Designing a nanobody against a Smr/MutS family protein

A histidine, whose ring can both pack and hydrogen-bond, sits in a loop of our target, a Smr/MutS family protein from Myxococcia. A short strand and a helical face rich in charged residues make up most of the remaining site.

Target sequence: MPPPAGGRAFVSPSKAAEPLLLEREANGLVLGKRPKAHRSILDALEDPRLEVDAKCDLHGHTAREAEREVLRFVRECQSRGKRWVLIIVGKGKHSAGGKPTLQSSVADALAKRAPARYVLAFRTAPRHLGGAGALVARLVDRL

Starting nanobody: QVQLQESGGGLVQPGGSLRLSCAASGTDFSFSTMGWYRQAPGKERELVASILSSGAAKYAESVEGRFTISRDNVKNTLYLQMNSLKPEDTAMYYCRDTYTDSWGQGTQVTVSS

A model of the two together, with the target as the first chain:
Amino acid sequence: MPPPAGGRAFVSPSKAAEPLLLEREANGLVLGKRPKAHRSILDALEDPRLEVDAKCDLHGHTAREAEREVLRFVRECQSRGKRWVLIIVGKGKHSAGGKPTLQSSVADALAKRAPARYVLAFRTAPRHLGGAGALVARLVDRL
Amino acid sequence: QVQLQESGGGLVQPGGSLRLSCAASGTDFSFSTMGWYRQAPGKERELVASILSSGAAKYAESVEGRFTISRDNVKNTLYLQMNSLKPEDTAMYYCRDTYTDSWGQGTQVTVSS
Repeated sequence: MPPPAGGRAFVSPSKAAEPLLLEREANGLVLGKRPKAHRSILDALEDPRLEVDAKCDLHGHTAREAEREVLRFVRECQSRGKRWVLIIVGKGKHSAGGKPTLQSSVADALAKRAPARYVLAFRTAPRHLGGAGALVARLVDRL
Repeated sequence: QVQLQESGGGLVQPGGSLRLSCAASGTDFSFSTMGWYRQAPGKERELVASILSSGAAKYAESVEGRFTISRDNVKNTLYLQMNSLKPEDTAMYYCRDTYTDSWGQGTQVTVSS
């Protein structure tokens, strides 16, 4: 898809580090993906039999602590050939008052250019993996 | 395979202190989120404290200010310093490696007068 024509200012991400496309639903579900993510990967993120290779538990920590930890986690998991990982964030039951939930903050963090190097797609976990209390991610394959 | 071995439990009087240790092998300890959990008779297992690979720590409200979680990434050992112990701290204490979802066998802490 070529960039839009015309006189609009458009700032493209660098090809070396493109952020993930982040989609949010009104019900709080999130999906982050590379622009050309394969449909089979996206379908697998919803599979009720999906199993994960590693987990990271961020619930109860600040957004800043979680952002640093999740970058480290996805980078290290990818370098070890892990394909599917679970990131536990807890449910944001008490986010009234305008503060982002930890899930929202971690989703934003995963979509940033640095973690996006290691992630093909992620979404709100299926129910058997914790549902809205977790995110499940498919990592870039190790060469 | 991951192995976690707790030690340091025992019988102690109220107001006393204990230091728990958890020796880890078969895991990349320095990259793991680690935690201490406890289970009293007839109750569900509950989180006591967790520590991120960065060293950032979080505590259950009932132990905050009295317990300190720490890690030694050179010795691959997780610690829990427990001060000002109370009878309600009596439980089996378990070490957990979240990265591999692995648990130790537990060490008993009993606080009684």

Residues are numbered sequentially along each chain, not by an antibody scheme. All structures and mutational effects here are computed, not measured.

In the starting model, the binder's CDR1 loop meets the target's helical face at Glu69, Glu76 and Arg80. CDR2 spans from that histidine, His61, to target Glu65, Glu69 and Arg72, while CDR3 lies along the strand from Ala54 to Asp57. Each trial mutates the template, meaning the best binder so far, and is compared with it.

Trial 1. With S53D and Y99P, predicted affinity falls sharply. In the template, Ser53 hydrogen-bonds to target Glu69 and Arg72, and Tyr99 pairs its backbone with that of target Lys55. The variant cannot be placed reliably, so we can only infer causes: aspartate may repel Glu69, and proline lacks the amide hydrogen used in backbone pairing.

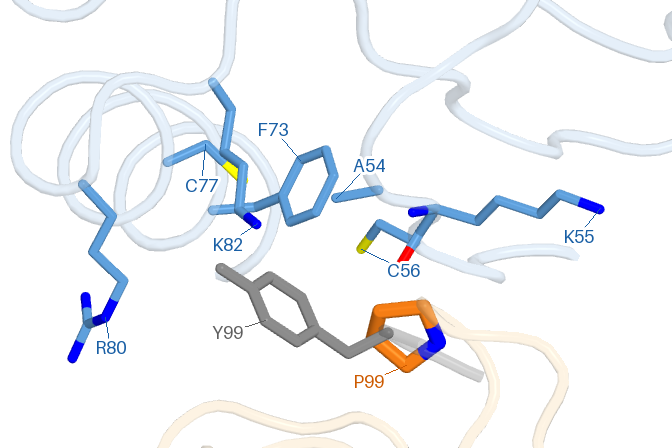
Y99P overlaid on the template's pose, with the old side chain gray, the new one orange and target residues, including Lys55 and Phe73, blue. Dashes in these pictures mark polar contacts in a single prediction; only those that persist from model to model count as bonds in the text.

Trial 2. The S54D and Y99D mutations severely compromise predicted affinity. Binder Ser54 only grazes target Glu69 and Arg72, whereas Tyr99 rests against target Ala54, Phe73 and Cys77. No dependable pose emerges. A charge on that nonpolar patch is plausibly costly, though either mutation could contribute.

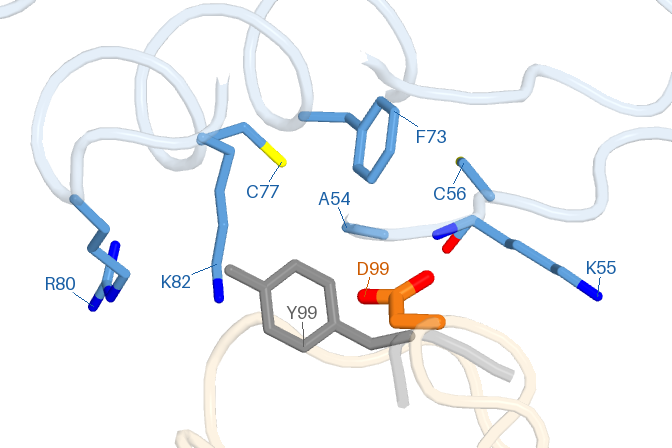
Y99D overlaid on the template's pose, near target Ala54, Phe73 and Cys77.

Trial 3. With S53R and Y99F, the binder is predicted to grip the target far worse. Its placement is uncertain. Phenylalanine retains the ring that meets target Phe73, so suspicion leans toward the arginine, which may be too long to reproduce serine's hydrogen bonds and could repel target Arg72.

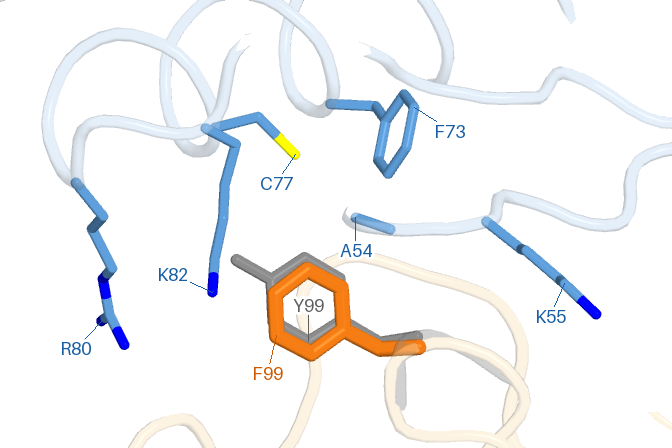
Y99F beside target Ala54, Phe73 and Cys77.

Trial 4. The binder bearing L52V and A57S is expected to stick much less well than the template. Binder Leu52 lies against target His61, Glu65 and Glu69, while Ala57 hardly reaches His61. Valine may be too short to bridge loop and helix, but there is no trustworthy pose to confirm it.

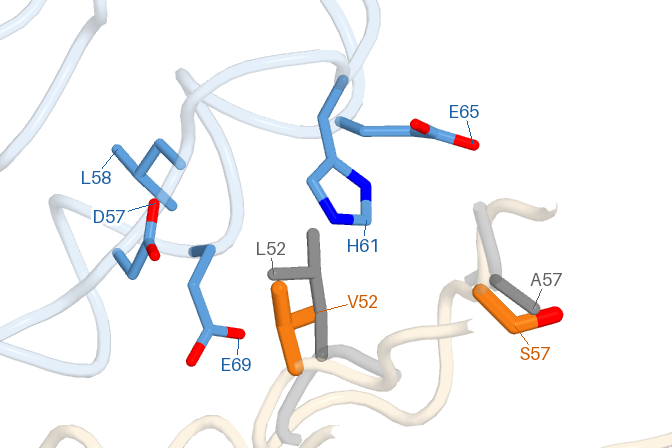
L52V and A57S near target His61, Glu65 and Glu69.

Trial 5. With A57V and D101N, computed affinity falls. The binder's marginal contact at position 57 receives a bulkier residue, and Asp101 loses the charge behind its salt bridge to target Lys55. The new contacts are unresolved, and the two effects cannot be separated.

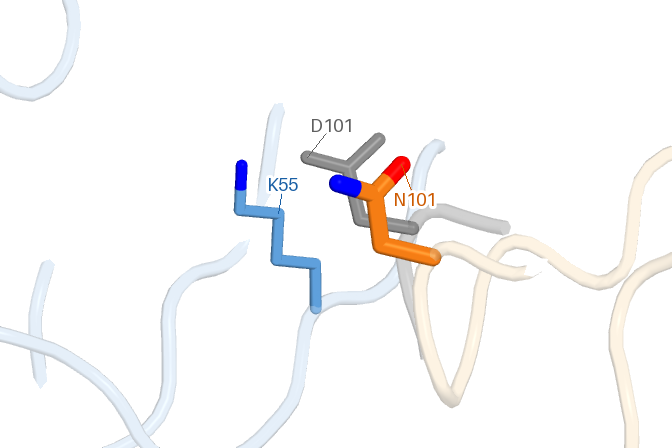
D101N beside target Lys55.

Trial 6. The A56R mutation greatly weakens predicted affinity. Binder Ala56 sits against target Glu65, so arginine might seem a natural partner, yet the variant finds no convincing pose. Perhaps the long side chain cannot fit where a methyl group does. A nearby opposite charge does not guarantee a salt bridge.

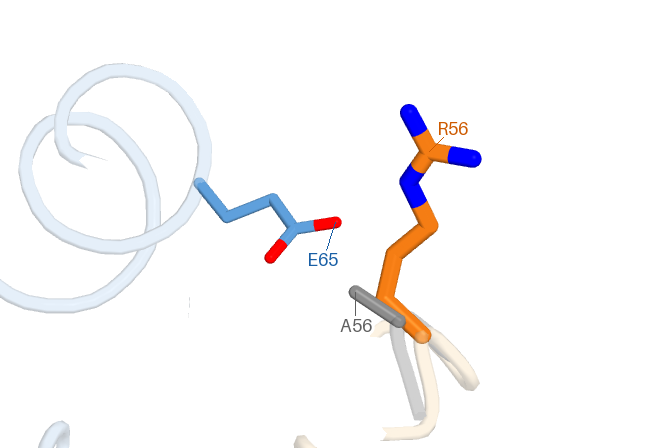
A56R beside target Glu65.

Trial 7. With L52F and A56N, the binder's modelled grip is far worse. Both original side chains lean on target Glu65, and both replacements are larger. Crowding against the helix is a reasonable guess, although the variant's position is undetermined.

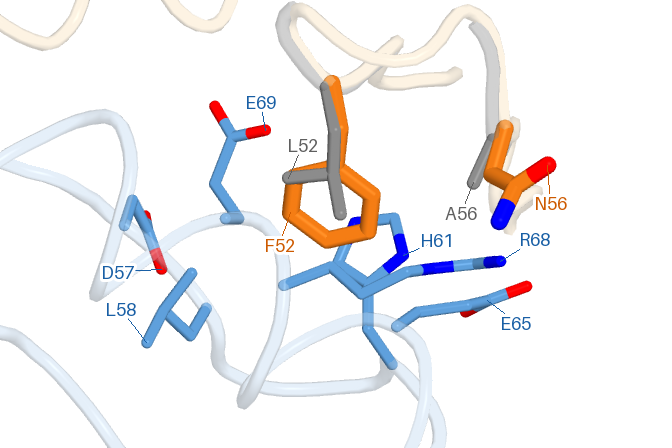
L52F and A56N overlaid on the template's pose, near target His61, Glu65 and Glu69.

Trial 8. The binder bearing Y99A is predicted to stick worse than the template. Alanine keeps the backbone hydrogen bond to target Lys55 but gives up tyrosine's contacts with target Ala54, Phe73 and Cys77. Binder Thr98 also stops packing against Lys55. This single mutation suggests that the side chain at 99 contributes something beyond backbone pairing.

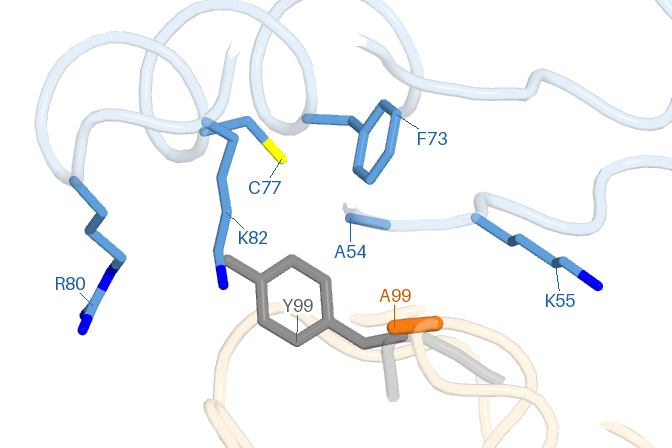
Y99A near target Ala54, Lys55, Phe73 and Cys77.

Trial 9. With D28Q and L52K, predicted affinity drops steeply. Glutamine cannot keep the salt bridge from binder Asp28 to target Arg80, and lysine brings a charge where leucine fitted against target His61, Glu65 and Glu69. Either could explain why no reliable complex is found.

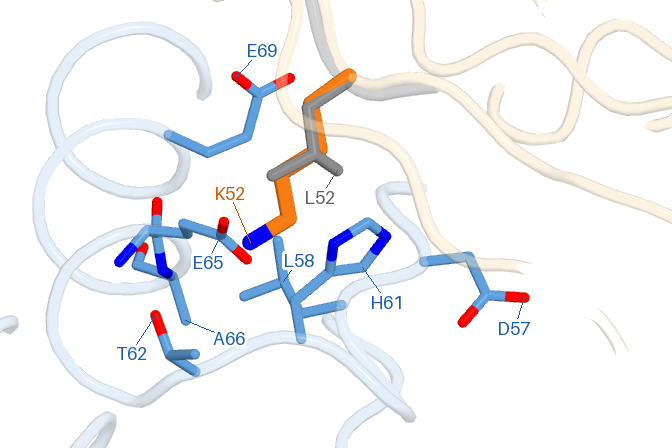
L52K overlaid on the template's pose, among target His61, Glu65 and Glu69.

Trial 10. The L52G and S54Y mutations badly compromise computed affinity. Glycine removes the side chain spanning the target's loop and helix, while tyrosine adds bulk where serine only brushed target Glu69 and Arg72. The pose is uncertain, and lost packing is one likely cause.

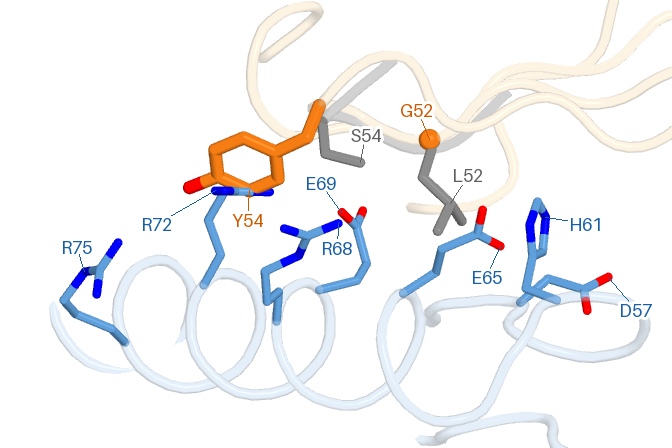
S54Y and L52G overlaid on the template's pose, near target His61, Glu69 and Arg72.

Trial 11. With K58R, the binder is predicted to grip the target better. Like lysine, arginine lies against target Gly60 and His61, but it adds a hydrogen bond to the Gly60 backbone. Its guanidinium group offers several donors, which probably suits an exposed loop. Binder Thr33 also gains a hydrogen bond to the backbone of target Asp57 and packing against Glu69. This variant becomes the template.

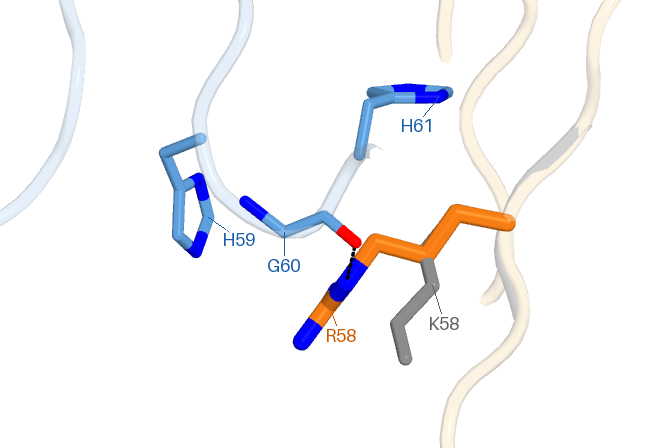
K58R beside target His59, Gly60 and His61.

Trial 12. The binder bearing D28Y and S53Q is expected to stick far worse than the new template. It gives up the charge that pairs with target Arg80 and the compact serine bonded to target Glu69. Glutamine can hydrogen-bond too, but perhaps not at such short range. Without a credible pose, the cause stays open.

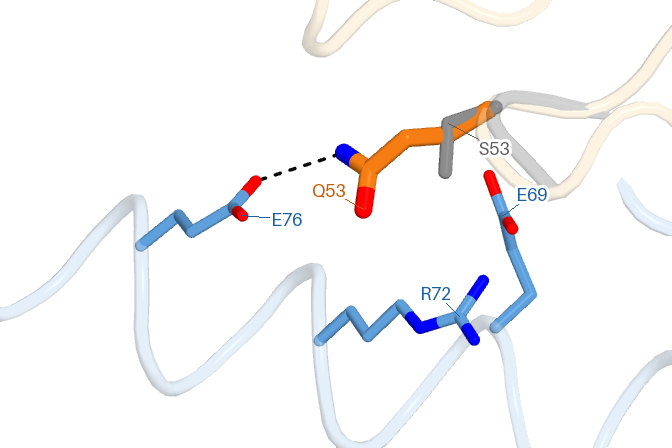
S53Q near target Glu69, Arg72 and Glu76.

Trial 13. With T98S and Y99L, predicted affinity rises. Binder Thr98 lay along target Lys55, Cys56 and Asp57, and serine only skims that strand. Leucine keeps the backbone bond to Lys55 but, in this model, not tyrosine's packing. These contacts do not explain the gain, and neither mutation can be credited alone. Both enter the template.

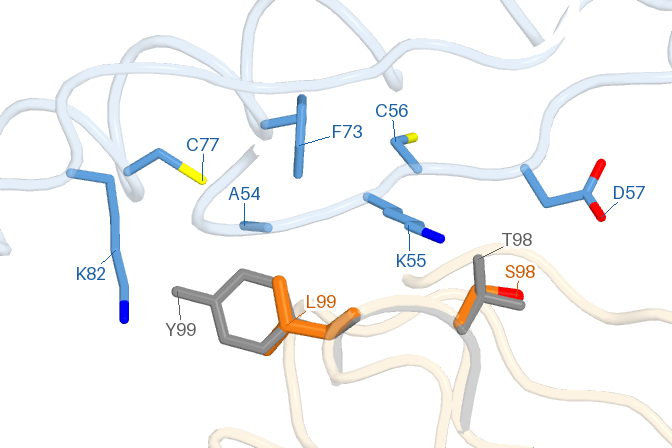
T98S and Y99L near target Lys55, Asp57 and Phe73.

Trial 14. The S50H and D101S mutations boost predicted affinity. Binder His50 preserves serine's hydrogen bond to target His61 and also reaches target Asp57, while Ser101 trades the salt bridge with target Lys55 for a hydrogen bond. Binder Arg58 exchanges its bond to Gly60 for packing and hydrogen bonds with target His59, and binder Arg96 loses a salt bridge to Asp57. Fuller contact around the loop may outweigh the lost charge pairs. Both mutations are carried forward.

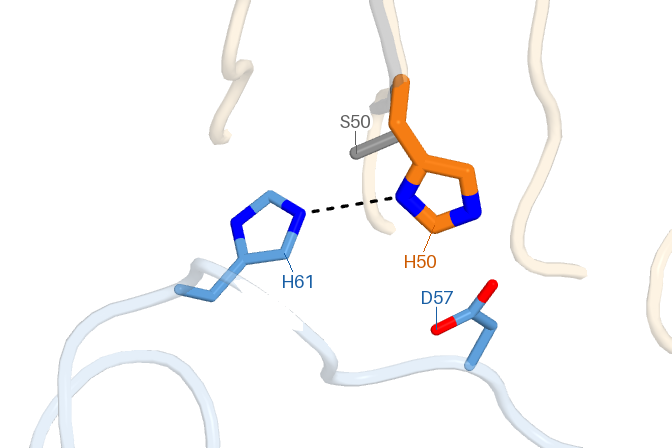
S50H near target Asp57 and His61.

Trial 15. With L52G, the binder's predicted grip is far worse. The mutation now stands alone, and it is enough to leave the complex without a settled pose. Leucine's packing against target His61, Glu65 and Glu69 appears central, though glycine may also loosen CDR2.

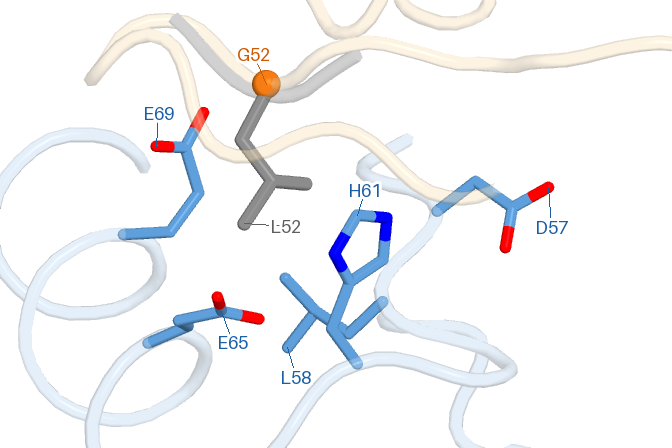
L52G overlaid on the template's pose, near target His61, Glu65 and Glu69.

Trial 16. The binder bearing H50Q and A56H is predicted to stick worse than the template. Gln50 still hydrogen-bonds to target His61 but no longer rests on Asp57, and His56 touches target Glu65 as alanine did. Binder Thr33 shifts its packing from target Glu69 to Asp57. Losing the ring at 50 may matter, as may the added bulk at 56.

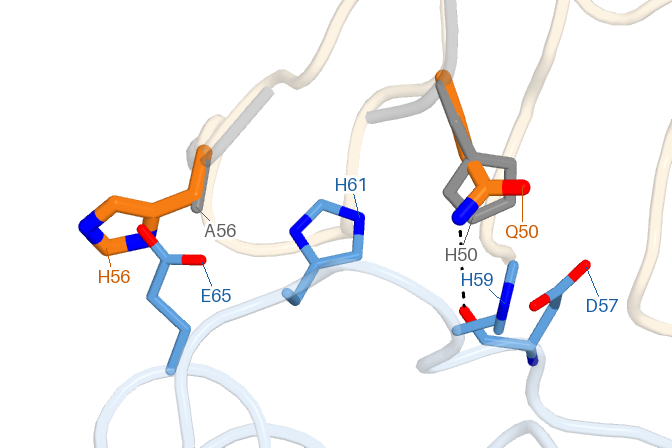
H50Q and A56H near target Asp57, His61 and Glu65.

The best design is therefore that of trial 14, carrying S50H, K58R, T98S, Y99L and D101S. It is predicted to bind far better than the starting nanobody, and its interface is modelled with confidence.

Final sequence: QVQLQESGGGLVQPGGSLRLSCAASGTDFSFSTMGWYRQAPGKERELVAHILSSGAARYAESVEGRFTISRDNVKNTLYLQMNSLKPEDTAMYYCRDSLTSSWGQGTQVTVSS

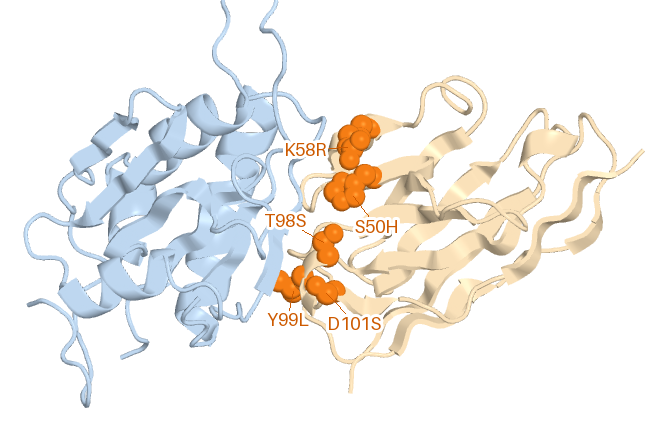
The final complex, with the target pale blue, the binder pale orange and side chains that differ from the start as orange spheres.

What does this target want? Around its His61 loop, the predictions favor binder side chains that both pack and hydrogen-bond: arginine at 58 and histidine at 50, the latter supported only by paired mutations. Between loop and helix they favor leucine at binder position 52, with small residues nearby, Ser53 bonding to target Glu69 and Ala56 resting on Glu65.

Along the helix, the final model places binder Phe31 against target Arg72, Phe73, Glu76, Cys77 and Arg80, with binder Thr33 linking Glu69 to the strand and Asp28 pairing with Arg80. None of these three is tested alone. At the target's strand, the predictions favor backbone pairing with Lys55 and a sizeable nonpolar side chain at binder position 99, where leucine does reach target Ala54 and Phe73 in the final model. Serines suffice at binder positions 98 and 101.

The predictions argue most directly against glycine at binder position 52, arginine at 56 and alanine at 99. Paired mutations also caution against other replacements for Leu52, larger or charged residues at 53, losing the acid at 28, and proline or aspartate at 99.